The target was a thioesterase family protein from Mycobacterium, possibly a single domain of it: MSGDLIDGNGHMNVLHYLDFGSAAADALVRQIGIDDAYRVDRQLGVFTVEHHLRYYSELIEHDIVDVYARVLERSPKVVHLMSFTVDRRRERLSGTLEIVLVHVDLARRRPVAMPTDIAAGFDEHIAHSSALGWPAPVCGAMGVRR

The starting binder was a 90-residue minibinder: QKKKLNFSESFKILKELLKELKEKGKEAVKNGDIDKLEKFRNLAFSVIGAGFGGAANVENEEAFKELIKLADEMEKEYEELYKELKKKLQ

Predicted structure:
């Protein structure tokens, strides 16, 4: 881990938490089908328009973390996600990154509705995650709008 | 207090979902379908993520420990499935 990601107290700085959370969300989105081929072949993609980062506990240099992501909800053009950074050794949540993505036509550079195959992938994640009936710790100020 | 997490019921549901996704992963291996195996693994990670989110709302230490245990078991299971699939694709 680079020393410039550690603050003067030996703690991970905010940029590292953002990197962890974003990477997990990106991996989920790419697995659904929004990958390099989607961008090149279909001229479609997603842009991040909002982040909300919450710290639950400190991480220090050489800590081992796992990062998980779930899809909270979507509209035709917008996806609301959250990722969870978990401290493996201390067995606790270190932080959350709440994310809003907008689906865009890359050639026209404007929001457009997701194709049905992509929307179905997000819906499958929403259905599996919501079956638990467990609320996510959302900030209450971001998400899907009409 | 409202929407209290019933850990016994919730973990039962979570384990059932993970079991269903594992069975779908096994079928993907039988069919030599790595894309579906990756899909089912990622759905399983999403379910685990939902668990951590819920446990964070009530700050339950036992729930965090159980979730990490389930995540480790799931990772082992999918590692074995990937090994089996790679042998079929040789």
């Amino acid at each position: 881990m680079s020393g410039d990601l550690i603050d003067g107290n030996g703690h991970m700085n905010v940029l590292h938490y953002l990197d962890f959370g974003s990477a997990a969300a990106d991996a989920l989105v790419r697995q659904i089908g929004i990958d390099d081929a989607y961008r090149v072949d279909r001229q479609l993609g997603v842009f991040t328009v909002e982040h909300h980062l919450r710290y639950y506990s400190e991480l220090i240099e050489h800590d081992i973390v796992d990062v998980y992501a779930r899809v909270l909800e979507r509209s035709p053009k917008v996806v609301h996600l959250m990722s969870f950074t978990v401290d493996r050794r201390r067995e606790r949540l270190s932080g959350t990154l709440e994310i809003v993505l907008v689906h865009v036509d890359l050639a026209r550079r404007r929001p457009v509705a997701m194709p049905t195959d992509i929307a179905a992938g997000f819906d499958e994640h929403i259905a599996h995650s919501s079956a638990l009936g467990w609320p996510a710790p959302v900030c209450g100020a971001m998400g899907v709008r009409r | 207090q409202k929407k209290k997490l019933n850990f016994s019921e919730s973990f039962k549901i979570l384990k059932e979902l993970l079991k269903e996704l594992k069975e779908k992963g096994k079928e993907a291996v039988k069919n030599g379908d790595i894309d579906k195996l990756e899909k089912f693994r990622n759905l399983a990670f999403s379910v685990i993520g939902a668990g951590f989110g819920g446990a964070a709302n009530v700050e339950n230490e036992e729930a965090f420990k159980e979730l990490i245990k389930l995540a480790d078991e799931m990772e082992k299971e999918y590692e074995e499935l990937y090994k089996e699939l790679k042998k079929k694709l040789q």

Every structure and binding effect described here was computed, and none was measured. The site spanned a helical stretch of the target from Glu124 to Leu132, a loop carrying Trp134 and Pro137, and a strand surface including Tyr68, Arg70, Phe84 and Val86, with Gln31, Arg88 and Glu91 nearby. The binder's first helix lay against Leu132 and Trp134, its second ran from Glu124 across the strands, and its third reached Glu91. Each design was made by mutating the best binder so far, called the reference, and was compared with it.

Put simply, Leu14→Phe/Glu38→Tyr/Lys65→Arg made the binder stick far less tightly in the prediction. Phe14 touched the target's Leu132 as leucine had, Tyr38 found no steady partner, and Arg65 added a salt bridge to the target's Glu91. The binder's Ser46 lost a backbone hydrogen bond to the target's Ser129. These contacts did not single out a cause.

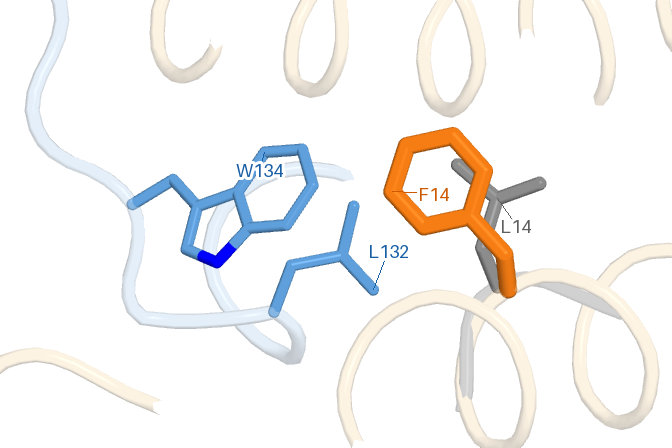
Leu14→Phe beside the target's Leu132 and Trp134, with the old side chain gray, the new one orange and target residues blue. These views use one predicted model apiece and draw its polar contacts as dashes; the text goes by what most predictions agree on, which may be fewer bonds.

Ile13→Thr/Leu21→Val/Ala56→Ser was expected to weaken binding greatly. The original residues had rested against the target's Leu132, His128 and Tyr56, respectively, whereas their smaller or more polar replacements only grazed the target. Thinner hydrophobic packing was a plausible cause, though the blame could not be apportioned.

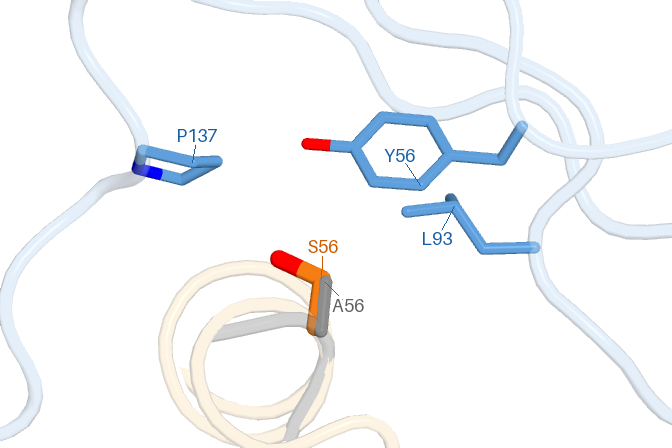
Ala56→Ser with the target's Tyr56, Leu93 and Pro137.

Where Gly53→Ile was made, predicted affinity fell steeply. Glycine had only brushed the target's Phe84, Pro135 and Pro137, and isoleucine packed against Phe84 and Pro137. However, the binder's Ser10 and Ser46 lost their hydrogen bonds to the target's Trp134 and His125. The branched side chain probably wedged the binder out of position.

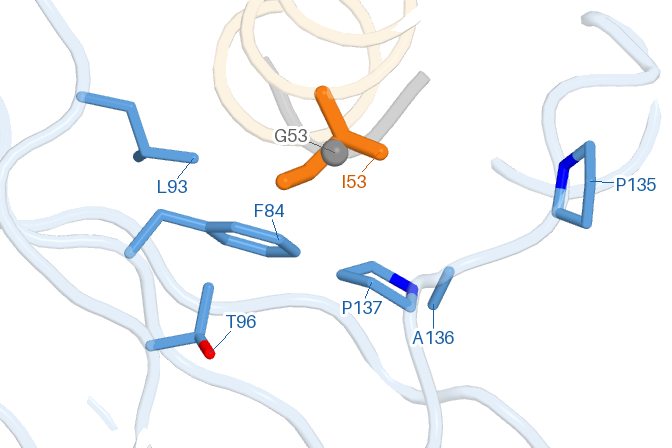
Gly53→Ile among target residues including Phe84, Pro135 and Pro137.

Gly49→Ala made the modelled binder stick more tightly. Glycine, in the second helix, had hardly reached the target's Tyr68 and Phe84, while alanine nestled against both, along with Ala69 and Arg70. The methyl group probably filled a small hollow, and alanine also favors helices. A few contacts lapsed, including the backbone bond from the binder's Ser46 to the target's Ser129, so that bond was evidently dispensable. This design became the reference.

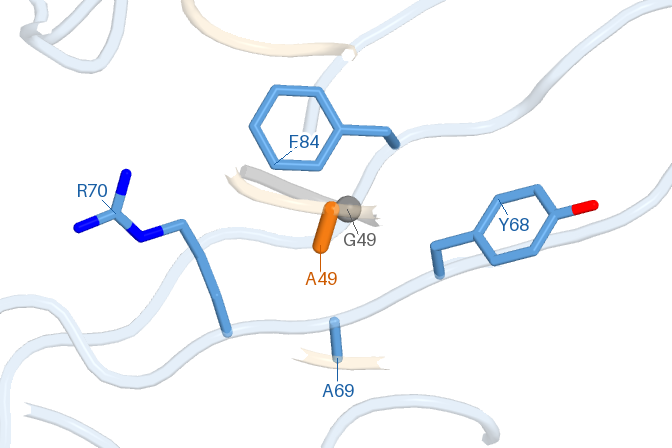
Gly49→Ala with the target's Tyr68, Ala69, Arg70 and Phe84.

Asn42→Ala was expected to improve binding. Both residues packed against the target's Gln31, and the binder's Phe64 regained a contact with the target's Arg92. Asparagine had made no hydrogen bond across the interface, so alanine may have helped by removing an unpaired polar group or by steadying the helix. The new reference carried both Ala42 and Ala49.

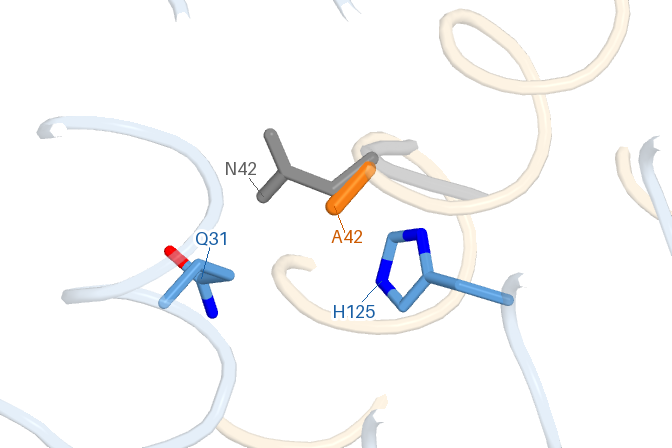
Asn42→Ala with the target's Gln31 and His125.

With Glu38→Asp, computed affinity was roughly preserved. Either acid only skimmed the target's Gln31, so side-chain length seemed to matter little here. The reference was kept.

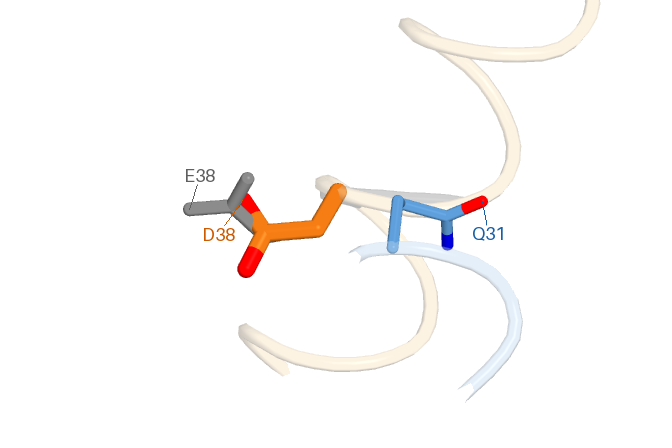
Glu38→Asp beside the target's Gln31.

In short, Ala50→Met made the binder hold less tightly in the model. Alanine had sat against the target's Arg70 and Ser129, and methionine extended that contact to Ser130, Ala131 and Leu132. Meanwhile, the binder's Leu14 and Ala56 came away from the target's Trp134 and Tyr56. The longer side chain may have propped the surfaces apart.

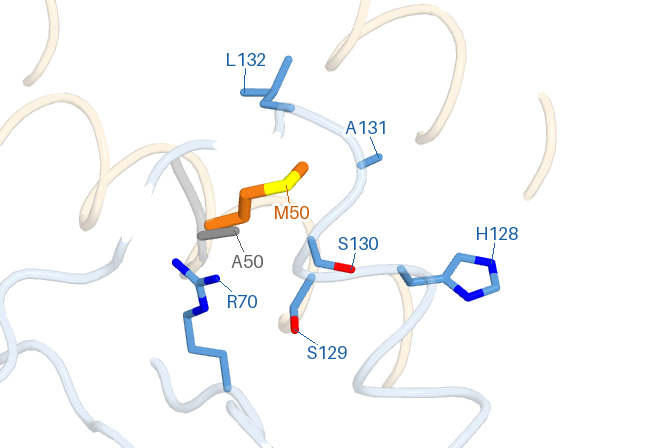
Ala50→Met with the target's Arg70 and His128 through Leu132.

Leu21→Gln/Lys39→Glu/Leu43→Met was predicted to weaken binding. Gln21 traded packing on the target's His128 for a hydrogen bond, and Met43 kept leucine's partners. Glu39 gave up lysine's salt bridge to the target's Glu124, which an acid would tend to repel. That charge reversal was a likely contributor, but it was not tested alone.

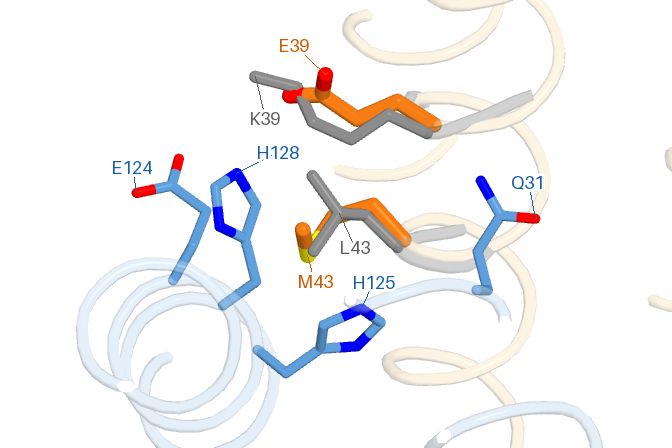
Leu43→Met and Lys39→Glu with the target's Gln31, Glu124, His125 and His128.

Where Leu5→Thr was made, predicted affinity held about steady. Both residues leaned on the target's Trp134 from the binder's opening loop, suggesting that this contact did not need a large hydrophobic group. The reference retained leucine.

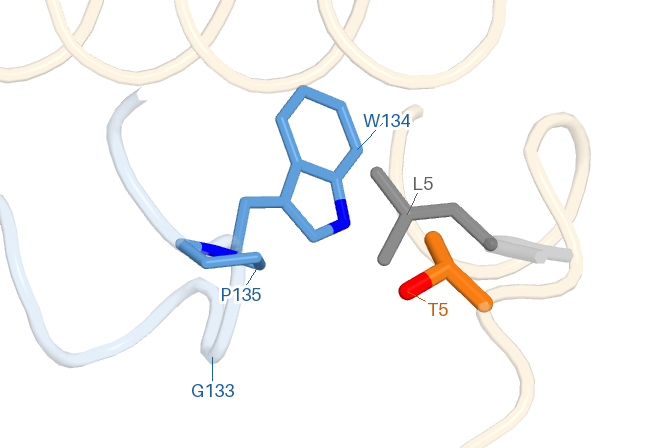
Leu5→Thr with the target's Gly133, Trp134 and Pro135.

Ala49→Trp made the computed grip on the target much looser. Of alanine's partners on the target strands, tryptophan kept only Tyr68, and the binder's Lys39 and Ala71 lost packing on the target's Glu124 and Tyr68. The indole ring was presumably too large for a hollow that suited a methyl group.

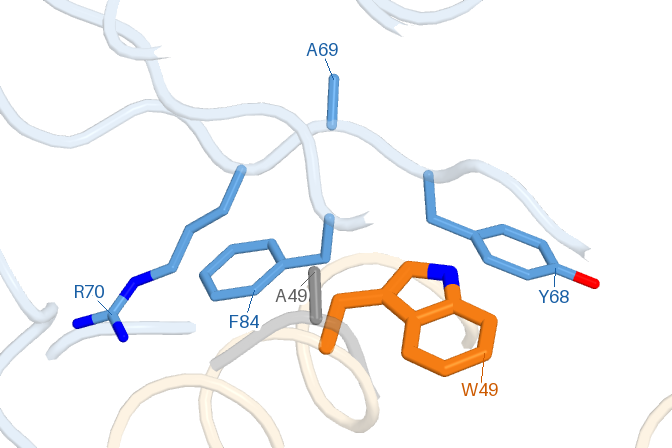
Ala49→Trp with the target's Tyr68, Ala69, Arg70 and Phe84.

Ser46→Tyr was expected to weaken binding severely. Serine had hydrogen-bonded to the target's His125 from the middle of the second helix. With tyrosine, the binder could not be placed reliably, so no new contacts could be read. A bulky ring probably had no room there.

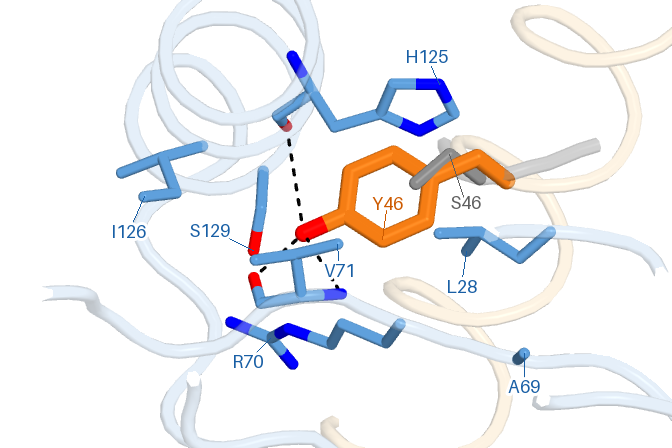
Ser46→Tyr among target residues including Arg70, His125 and Ser129.

With Ala49→Val, modelled affinity dropped sharply. Valine still touched the target's Tyr68, Arg70 and Phe84 but not Ala69, and the binder's neighboring Ala50 lost its hold on Arg70. Even this modest enlargement seemed too much, and valine's branching also suits helices poorly.

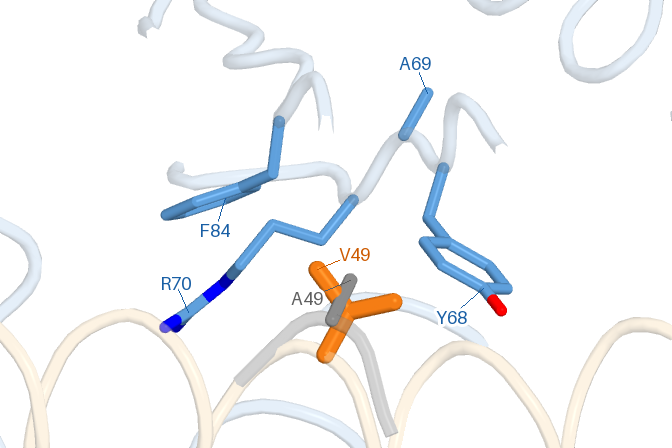
Ala49→Val with the target's Tyr68, Ala69, Arg70 and Phe84.

Put simply, Ile13→Leu left the binder predicted to stick about as before. In the reference, isoleucine only grazed the target's Ala131 and Leu132. Leucine settled against Leu132, but the closer contact brought no clear benefit and was not carried forward.

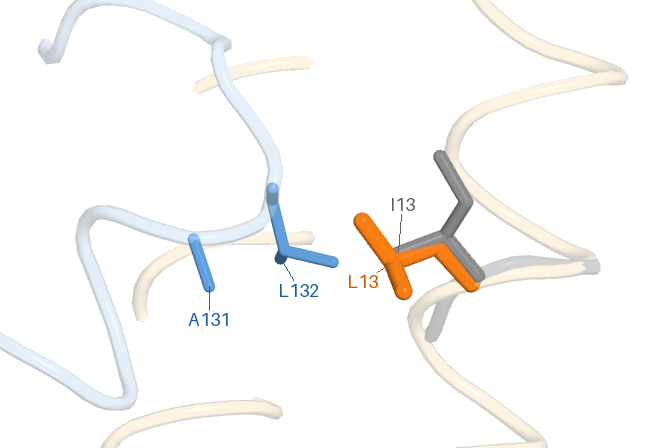
Ile13→Leu with the target's Ala131 and Leu132.

Leu5→Met/Lys39→Tyr/Leu43→Pro was expected to weaken binding greatly. Met5 stayed on the target's Trp134. Tyr39 touched the target's Glu124 without lysine's salt bridge, and Pro43 kept the target's His125 and His128 but lost Glu124. Proline tends to disrupt helices, so both a distorted second helix and the missing charge pair could have contributed.

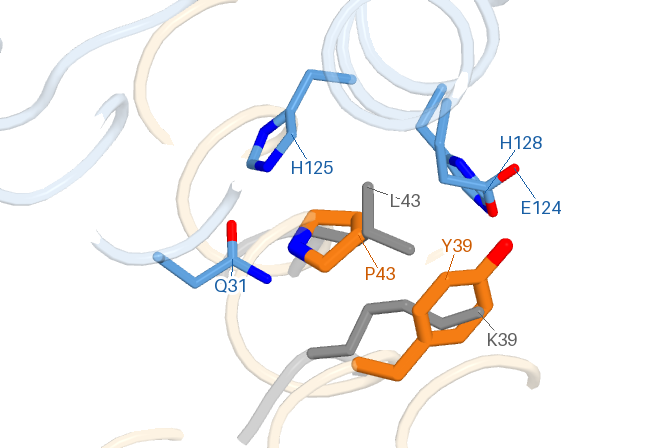
Leu43→Pro and Lys39→Tyr with the target's Gln31, Glu124, His125 and His128.

Where Phe45→Trp was made, predicted affinity slipped. Both rings packed against the target's Tyr68, but the binder's Lys39 lost its packing on the target's Glu124. The larger ring gained no partner and may have nudged the helix, though the contacts offered little explanation.

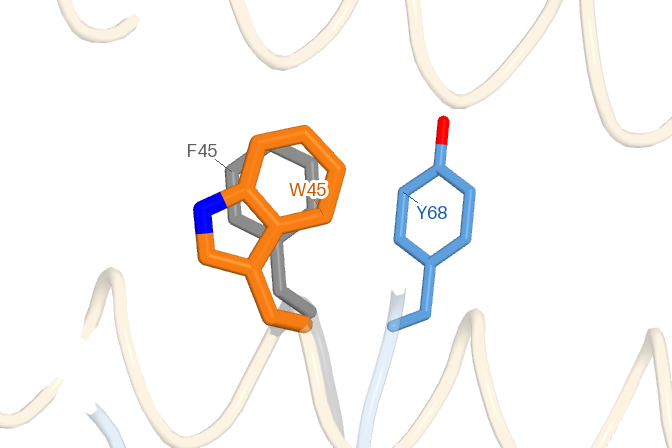
Phe45→Trp beside the target's Tyr68.

Phe52→Met/Asp72→Arg/Glu75→Arg made the binder stick more tightly in the prediction. Met52 kept phenylalanine's contacts with the target's Tyr68, Phe84 and Val86. In the third helix, Asp72 had paired with the target's Arg88 but sat close to the like-charged Asp66. Arg72 instead formed a salt bridge with the target's Glu91 and a hydrogen bond to the backbone of Arg88. Arg75 lightly touched the target's Asp66 and Tyr68, where glutamate had made no steady contact. Better charge matching was a plausible explanation, although no mutation was isolated. All three entered the reference.

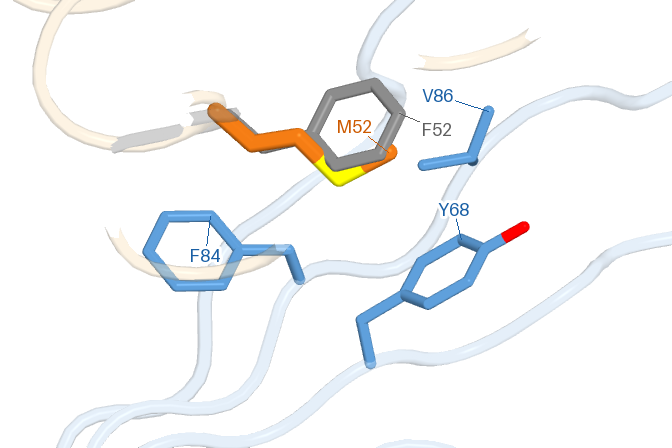
Phe52→Met with the target's Tyr68, Phe84 and Val86.

The best design overall was therefore Asn42→Ala/Gly49→Ala/Phe52→Met/Asp72→Arg/Glu75→Arg, with a confidently modelled interface and far better predicted binding than the start. Its sequence was: QKKKLNFSESFKILKELLKELKEKGKEAVKNGDIDKLEKFRALAFSVIAAGMGGAANVENEEAFKELIKLAREMRKEYEELYKELKKKLQ

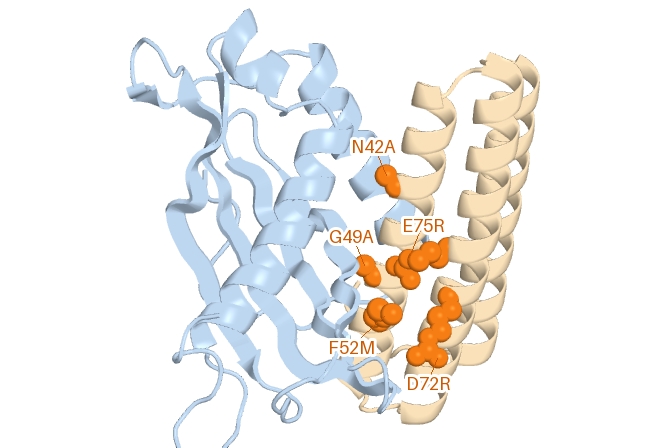
The final complex, with the target pale blue, the binder pale orange and side chains that differ from the start as orange spheres.

The predictions favored a second helix that lay close to the target through small side chains: alanine at binder positions 42, 49 and 50, glycine at 53, and Ser46 bonded to the target's His125. Position 49 was finely tuned, with alanine preferred to glycine and strongly preferred to valine or tryptophan. Around this core, the binder's Phe45, Ile48 and Met52 supplied hydrophobic cover for the target's Tyr68, while Leu21 and Leu43 lay against the target's His128. The binder's Ser10 and Leu14 held the target's Trp134, and its Phe64 and Ile68 covered the target's Val86.

At the edges, the favored design placed the binder's Lys39 opposite the target's Glu124 and its Arg72 opposite the target's Glu91, though those charges were only ever changed alongside other mutations. Binder positions 5, 13 and 38 tolerated modest substitutions. The predictions argued against added bulk at 45, 46, 49, 50 and 53 and, less directly, against proline in the second helix or thinning the hydrophobic contacts of the first.